User: How does a binder cover a patch of leucine, isoleucine and methionine while accommodating the glutamates and lysines around it? That is the problem posed by this GntR-family transcriptional regulator from Eubacteriales.

Target: MIQINYRDSRPIYEQIKDGIRKLIVQGIMESNEKLPSVRELATSLTINPNTIQRAYRELEAEGYVYTVKGKGCFVAGIPEENSARKSELLKQVADISEELKFMGTKKEDIFAVIDKVWNSK

Starting nanobody: QVQLQESGGGLVQAGGSLRLSCAASGSTSSIAKMGWYRQAPGKEREQVAGIIFAAFITYADSVKGRFTISRDNDTVYLQMNSLKPEDTAVYYCAARVPRTPGQRGPTDYWGQGTQVTVSS

Structure prediction before any mutation:
């Protein structure tokens, strides 16, 4: 669910993007479903409309939504698995792993975390 | 394993109001989205309103400002004000359970529908 946590270190627009992305990935919002208008969502969350507009624009650049002029913003679906998104996520895994290595984390501990993800329902 | 039961439909004069209710039963803790759809004779089913959990709300343009969706736990409501003959349709309640890992898509459940007729 989309809730803004002002104590979160992430910018508010990033929290909005993460929330909407999760709804799309989980199939709660289906392809071609209409998102709330920028104005409606800004009112619902009590935040600046420009923040919503930025979030929608960036989600569109990532391939999760599309805009139809005069009609609004709609779900595009989940980007292709061989997309730039998959490559970016793998880079983040590498960066996170390198930091854990410098902190003295054993490789086996990282593998255990990954195994948990693959063995979850 | 979700069953949906609509109520509140009926005949009303143009300009009038109706309140639809939809109670979900069964395995309801996993329901993420509930909503209302309608289908007029000879037309395709269209979304009227949707609510994700209790806060992320969407409306069809044709009903915005006149209809209000709300959700209280496993019951979703549609308050329909300023009704027009064009709103005449069978109204269906729907619930969506998110995909689980390994599934291709979500699971949708539908009610039997309730007739709304708006006379001029």
């Amino acid at each position: 669910m989309i809730q803004i946590n002002y104590r979160d270190s992430r910018p508010i627009y990033e929290q909005i993007k993460d929330g909407i992305r999760k709804l799309i990935v989980q199939g709660i919002m289906e392809s071609n479903e209409k998102l709330p208008s920028v104005r409606e969502l800004a009112t619902s969350l009590t935040i600046n409309p420009n923040t919503i507009q930025r979030a929608y624009r960036e989600l569109e650049a990532e391939g999760y939504v599309y805009t139809v002029k005069g009609k609004g913003c709609f779900v595009a679906g989940i980007p292709e698995e061989n997309s730039a998104r998959k490559s970016e996520l793998l880079k983040q895994v590498a960066d996170i792993s390198e930091e854990l290595k410098f902190m003295g984390t054993k490789k086996e501990d990282i593998f255990a975390v990954i195994d948990k993800v693959w063995n979850s329902k | 394993q979700v069953q949906l039961q609509e109520s509140g439909g009926g005949l009303v004069q143009a300009g009038g109001s109706l309140r639809l209710s939809c109670a979900a039963s069964g395995s309801t803790s996993s329901i993420a989205k509930m909503g209302w759809y309608r289908q007029a004779p000879g037309k395709e089913r269209e979304q009227v309103a949707g609510i994700i959990f209790a806060a992320f709300i969407t409306y069809a343009d044709s009903v915005k400002g006149r209809f209000t969706i709300s959700r209280d736990n496993d019951t979703v409501y549609l308050q329909m004000n300023s009704l027009k003959p064009e709103d005449t349709a069978v109204y269906y309640c729907a619930a969506r359970v998110p995909r689980t890992p390994g599934q291709r898509g979500p699971t949708d459940y539908w009610g039997q529908g309730t007739q709304v007729t708006v006379s001029s």

Advisor: Burying nonpolar surface generally helps, but buried charges need partners. Every structure and binding effect here is computed, not measured. Numbering runs sequentially along each chain, without an antibody scheme. Each step mutates the parent, the best nanobody so far.

User: Does Gly102 to Asp, in CDR3, improve recognition of the target?

Advisor: No, predicted recognition is about the same. Neither residue makes a lasting contact, so the new charge probably faces solvent. The parent stays.

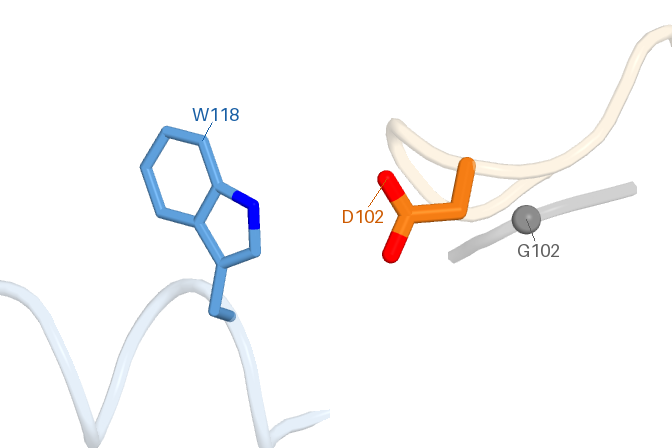
Gly102 to Asp near target Trp118, with the old residue gray, the new one orange and the target blue. Throughout, dashed lines are the polar contacts of just the one model drawn; the text follows the consensus of the predictions, so the two can differ.

User: If we mutate Ile52 to Tyr, in CDR2, do we lose affinity?

Advisor: No, we gain predicted affinity. Isoleucine packs against target Leu23, Ile28 and Met29. Tyrosine keeps the last two and hydrogen-bonds to target Glu33, while binder Ala54 and Ala55 gain backbone bonds with target Ile2. A ring tipped with a hydroxyl plausibly suits this border between nonpolar and acidic surface. This becomes the parent.

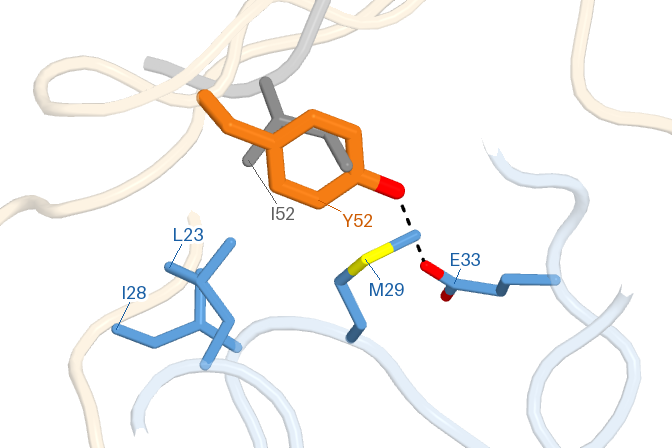
Ile52 to Tyr, with target Leu23, Ile28, Met29 and Glu33.

User: Is the Pro98 to Phe variant, in CDR3, a stronger or weaker binder than the parent?

Advisor: Weaker, by prediction. Proline touches target Ile28, and phenylalanine adds Lys22, Leu23 and Gln26. But the nanobody shifts and loses its backbone bonds with target Ile2. In this parent, accommodating the ring may cost more than it earns, so proline stays.

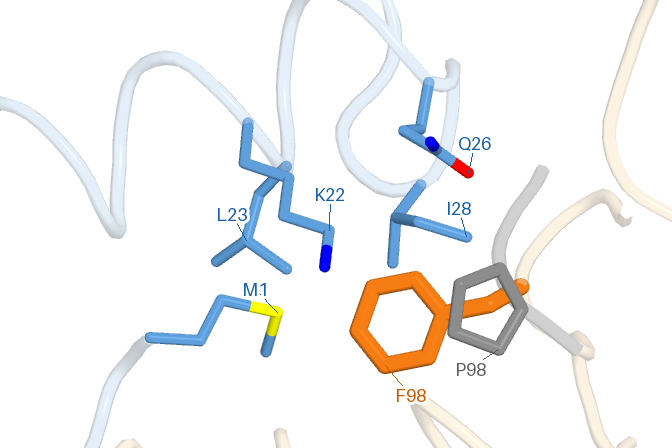
Pro98 to Phe, with target Lys22, Leu23, Gln26 and Ile28.

User: Do Val97 to Glu, Pro98 to Phe and Gly102 to Asp, all in CDR3, improve recognition together?

Advisor: No, predicted recognition worsens. Of the original residues, only Pro98 holds a steady contact, with target Ile28. The variant has no reliable placement, so contacts cannot explain the loss. The parent stays.

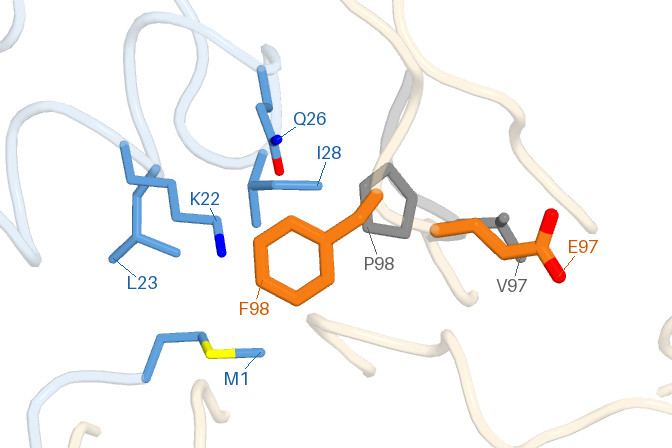
Pro98 to Phe and Val97 to Glu, with target Lys22, Leu23, Gln26 and Ile28.

User: If we combine Phe53 to Ser, in CDR2, with Val97 to Glu and Gly102 to Asp, do we lose affinity?

Advisor: No, modelled affinity rises, and all three carry forward. Phe53 has a backbone bond with target Met1, whereas serine only grazes Met1 and Ile2. Neither new acid makes a steady contact. The Ala54 and Ala55 backbone bonds go, but the binder's framework engages: Tyr37 hydrogen-bonds to target Glu30, and Gln47 to target Glu33. Those bonds may explain the gain, though no single mutation can be credited.

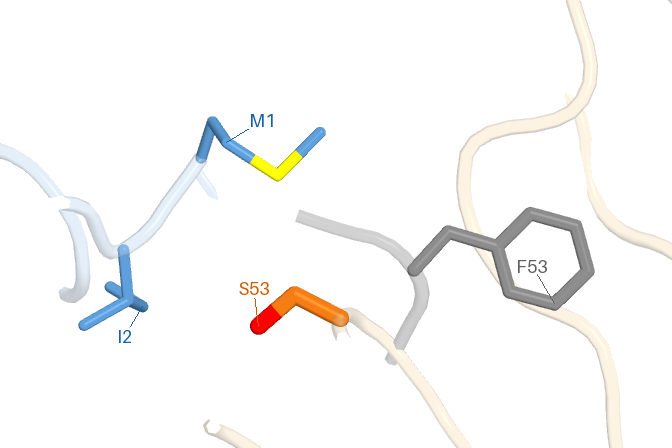
Phe53 to Ser, with target Met1 and Ile2.

User: With Ala32 to Arg and Lys33 to Arg in CDR1, plus Pro101 to Asp in CDR3, is binding stronger or weaker?

Advisor: Weaker, as computed. Both arginines keep their predecessors' packing on target Ile28, and Arg32 adds target Met1. Position 33 switches its salt bridge from target Glu30 to Glu33, and position 101 loses a faint touch on target Lys121. These changes offer no clear cause, and none is kept.

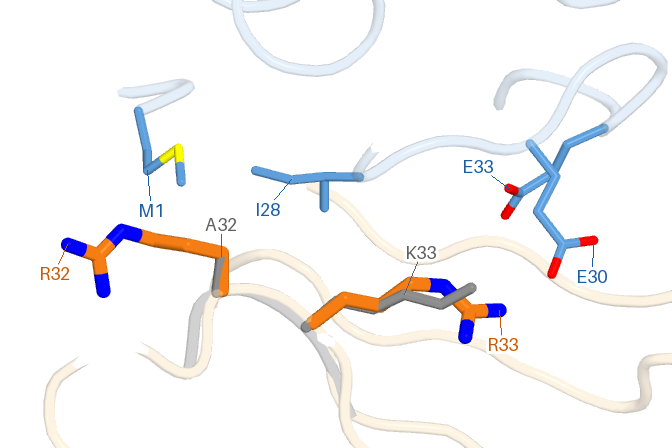
Lys33 to Arg and Ala32 to Arg, with target Met1, Ile28, Glu30 and Glu33.

User: Do Thr58 to Asn, in CDR2, and Gly105 to Tyr, in CDR3, improve recognition?

Advisor: No, predicted recognition worsens sharply. Asparagine keeps threonine's hydrogen bond to target Glu33 and adds one to the target's Lys34 backbone, but loses packing on Glu33 and Pro36. Position 105 has no steady contact either way. Binder Tyr37 and Gln47 also release their glutamates, so the new bond may be poor compensation. The parent stays.

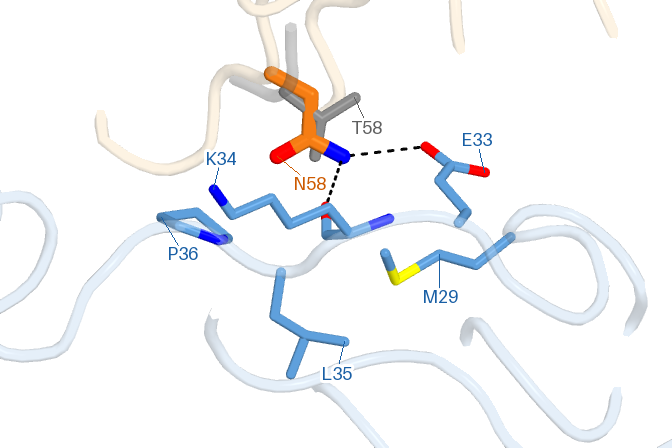
Thr58 to Asn, with target Glu33, Lys34 and Pro36.

User: If we mutate Pro106 to Lys, in CDR3, do we lose affinity?

Advisor: Yes, predicted affinity falls. Proline rests on target Gly27, while lysine finds no lasting partner. Salt bridges form elsewhere, but the Tyr37 and Gln47 bonds disappear again. Proline's rigid ring probably helps seat the loop, and it stays.

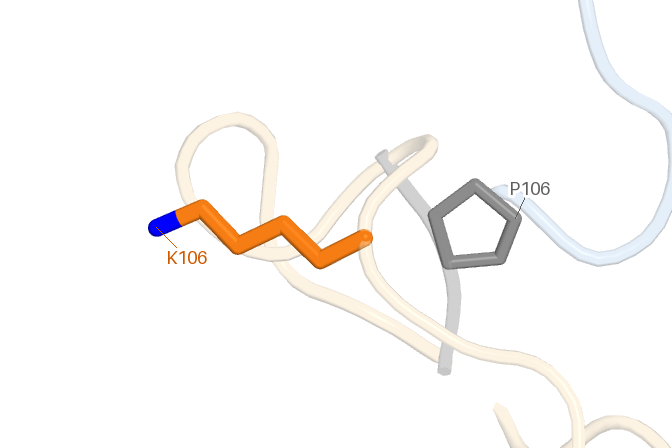
Pro106 to Lys, with the old binder overlaid on the new pose and no target residue near enough to draw.

User: Is the variant with Lys33 to Met and Thr58 to Arg stronger or weaker than the parent?

Advisor: Much weaker, by prediction. Methionine cannot replace lysine's salt bridge to target Glu30 and only brushes Ile28. Arginine trades threonine's hold on target Glu33 and Pro36 for a bond to the Lys34 backbone. With the Tyr37 and Gln47 bonds also gone, the target's glutamates seem short of partners. Neither mutation is kept.

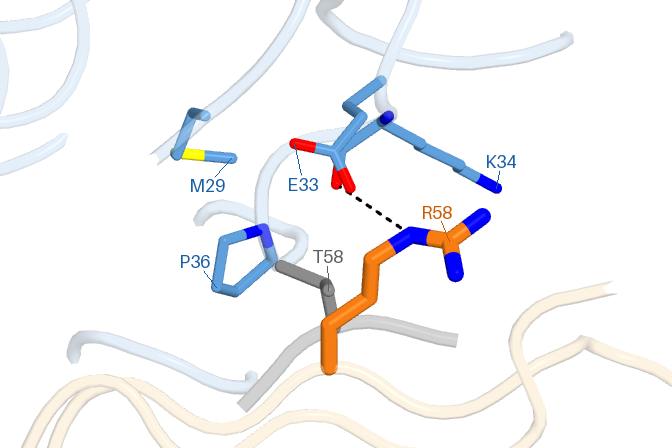
Thr58 to Arg, with target Glu33, Lys34 and Pro36.

User: Do Ala32 to Val, Phe56 to Glu and Arg99 to Val, one in each CDR, improve recognition?

Advisor: No, predicted recognition is far worse, with no dependable pose. In the parent, Ala32 touches target Ile28, and Arg99 bonds to the target backbone at Val25 and Gln26. Phe56 lies among target Ile2, Ile20, Leu23, Met29, Pro36 and Leu41. Putting a charge in that nonpolar pocket is the likeliest culprit, though it is not tested alone. The parent stays.

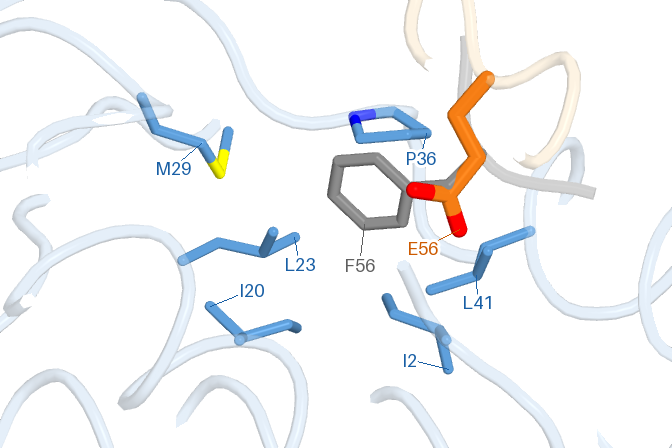
Phe56 to Glu, with target Ile2, Ile20, Leu23, Met29, Pro36 and Leu41.

User: If we pair Pro98 to Phe with Arg104 to Ser, both in CDR3, do we lose affinity?

Advisor: No, we gain it in the prediction, and both carry forward. Phenylalanine extends proline's packing on target Gln26 and Ile28 to Lys22 and Leu23. Serine touches target Lys121, where arginine has no steady contact, although binder Arg99 loses its backbone bonds. Phe98 fares poorly in the earlier parent, so its value apparently depends on the surrounding sequence.

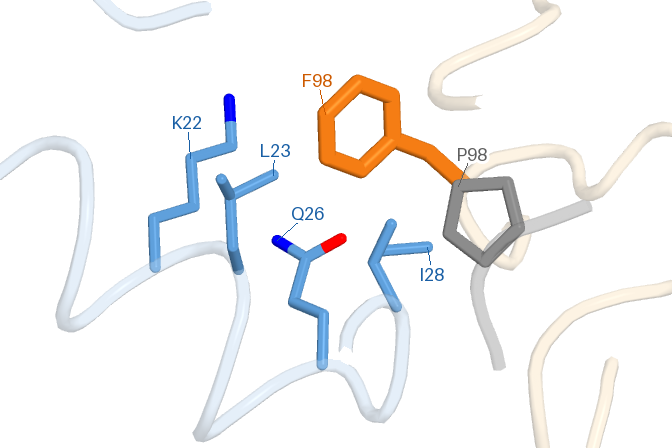
Pro98 to Phe, with target Lys22, Leu23, Gln26 and Ile28.

User: With Tyr52 to Ser and Ser53 to Glu, is binding stronger or weaker?

Advisor: Far weaker, as modelled, and no trustworthy pose emerges. Serine is probably too small to replace tyrosine's packing on target Leu23, Ile28 and Met29 or reach Glu33. Ser53, which in this parent bonds to the target's Ile2 backbone, is replaced too, so the blame cannot be divided. The parent stays.

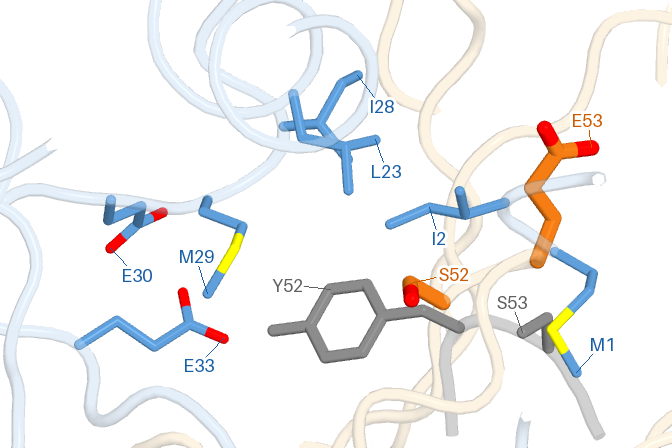
Tyr52 to Ser and Ser53 to Glu, with target Ile2, Leu23, Ile28, Met29 and Glu33.

User: Do Ser53 to Glu, Pro101 to Ala and Ser104 to Glu improve recognition?

Advisor: No, computed recognition drops steeply. Position 53 exchanges its bond to target Ile2 for packing on Met1. Position 104 moves from target Lys121 to Ser120, and position 101 merely grazes the target before and after. Binder Lys33 also loses its salt bridge to target Glu30. Glu53 appears in both of these large losses, which makes it a suspect. Nothing is kept.

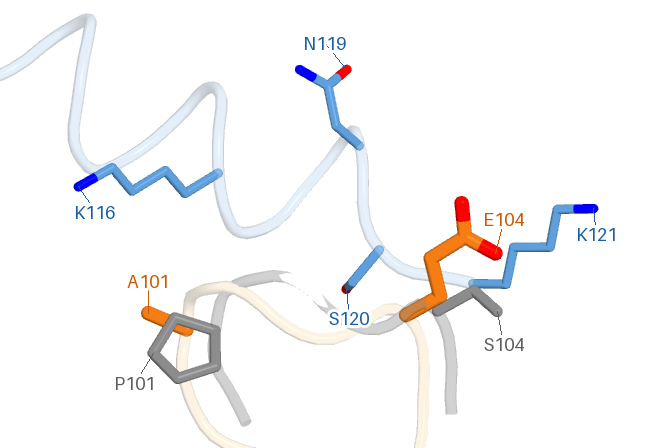
Ser104 to Glu and Pro101 to Ala, with target Lys116, Ser120 and Lys121.

User: If we mutate Ala54 to Pro, in CDR2, do we lose affinity?

Advisor: No, predicted affinity is roughly kept. Neither residue steadily touches the target, and the loop seems to tolerate proline's stiffness. With no gain, alanine stays.

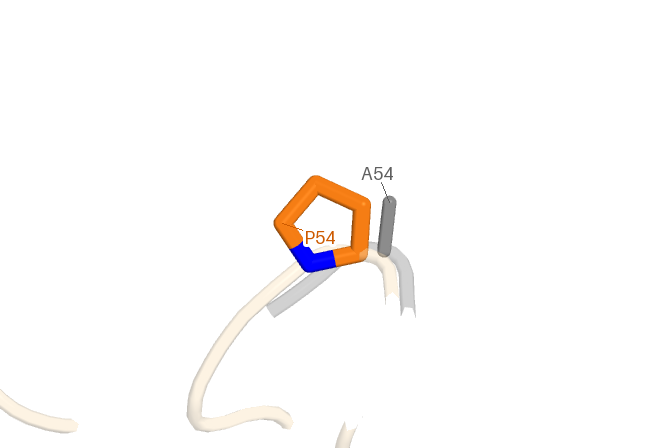
Ala54 to Pro, with no target residue near enough to draw.

User: Is the variant with Tyr52 to Ile, Thr58 to Asn and Gly105 to Tyr stronger or weaker than the parent?

Advisor: Much weaker, by prediction. Isoleucine keeps the packing on target Leu23, Ile28 and Met29, but positions 52 and 58 both lose their hydrogen bonds to target Glu33. Tyr105 finds no steady partner. The nanobody shifts, and its Lys33, Tyr37 and Gln47 lose their bonds to the glutamates, suggesting that nonpolar packing alone cannot hold the pose. The parent stays.

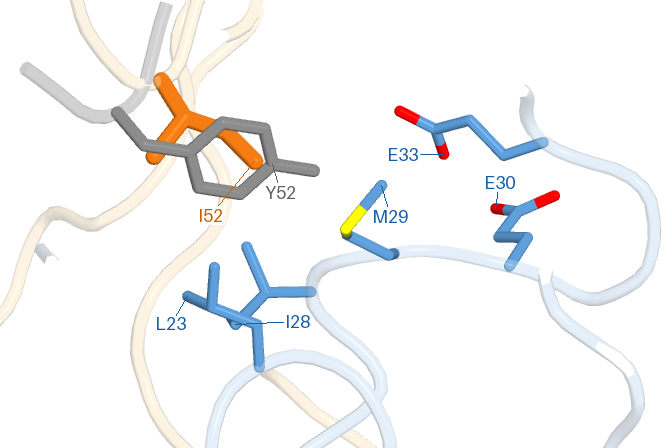
Tyr52 to Ile, with target Leu23, Ile28, Met29, Glu30 and Glu33.

User: Which design comes out best, and what does this target want?

Advisor: The best carries Tyr52, Ser53, Glu97, Phe98, Asp102 and Ser104. It is predicted to bind far better than the start, with moderate confidence in the interface.

Final nanobody: QVQLQESGGGLVQAGGSLRLSCAASGSTSSIAKMGWYRQAPGKEREQVAGIYSAAFITYADSVKGRFTISRDNDTVYLQMNSLKPEDTAVYYCAAREFRTPDQSGPTDYWGQGTQVTVSS

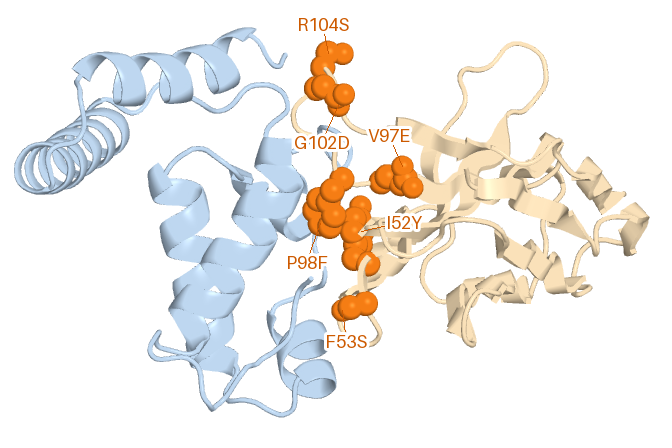
The final complex, with the target pale blue, the binder pale orange and the mutated side chains as orange spheres.

The predictions favor aromatic side chains on the nonpolar patch: binder Phe56 among target Ile2, Met29 and Leu41, Tyr52 across Leu23 and Ile28, and, in the right context, Phe98 beside Lys22 and Gln26. They also favor hydrogen-bond donors around the acids, with binder Lys33, Tyr37 and Arg96 serving target Glu30, and Gln47, Tyr52 and Thr58 serving target Glu33. Compact residues suit binder positions 53 and 104, and proline suits 106.

They argue against lysine at 106 and, from combined mutations only, against glutamate at 53 or 56 and replacing Thr58. Above all, they disfavor trading away the hydrogen bonds to the target's two glutamates for contacts elsewhere.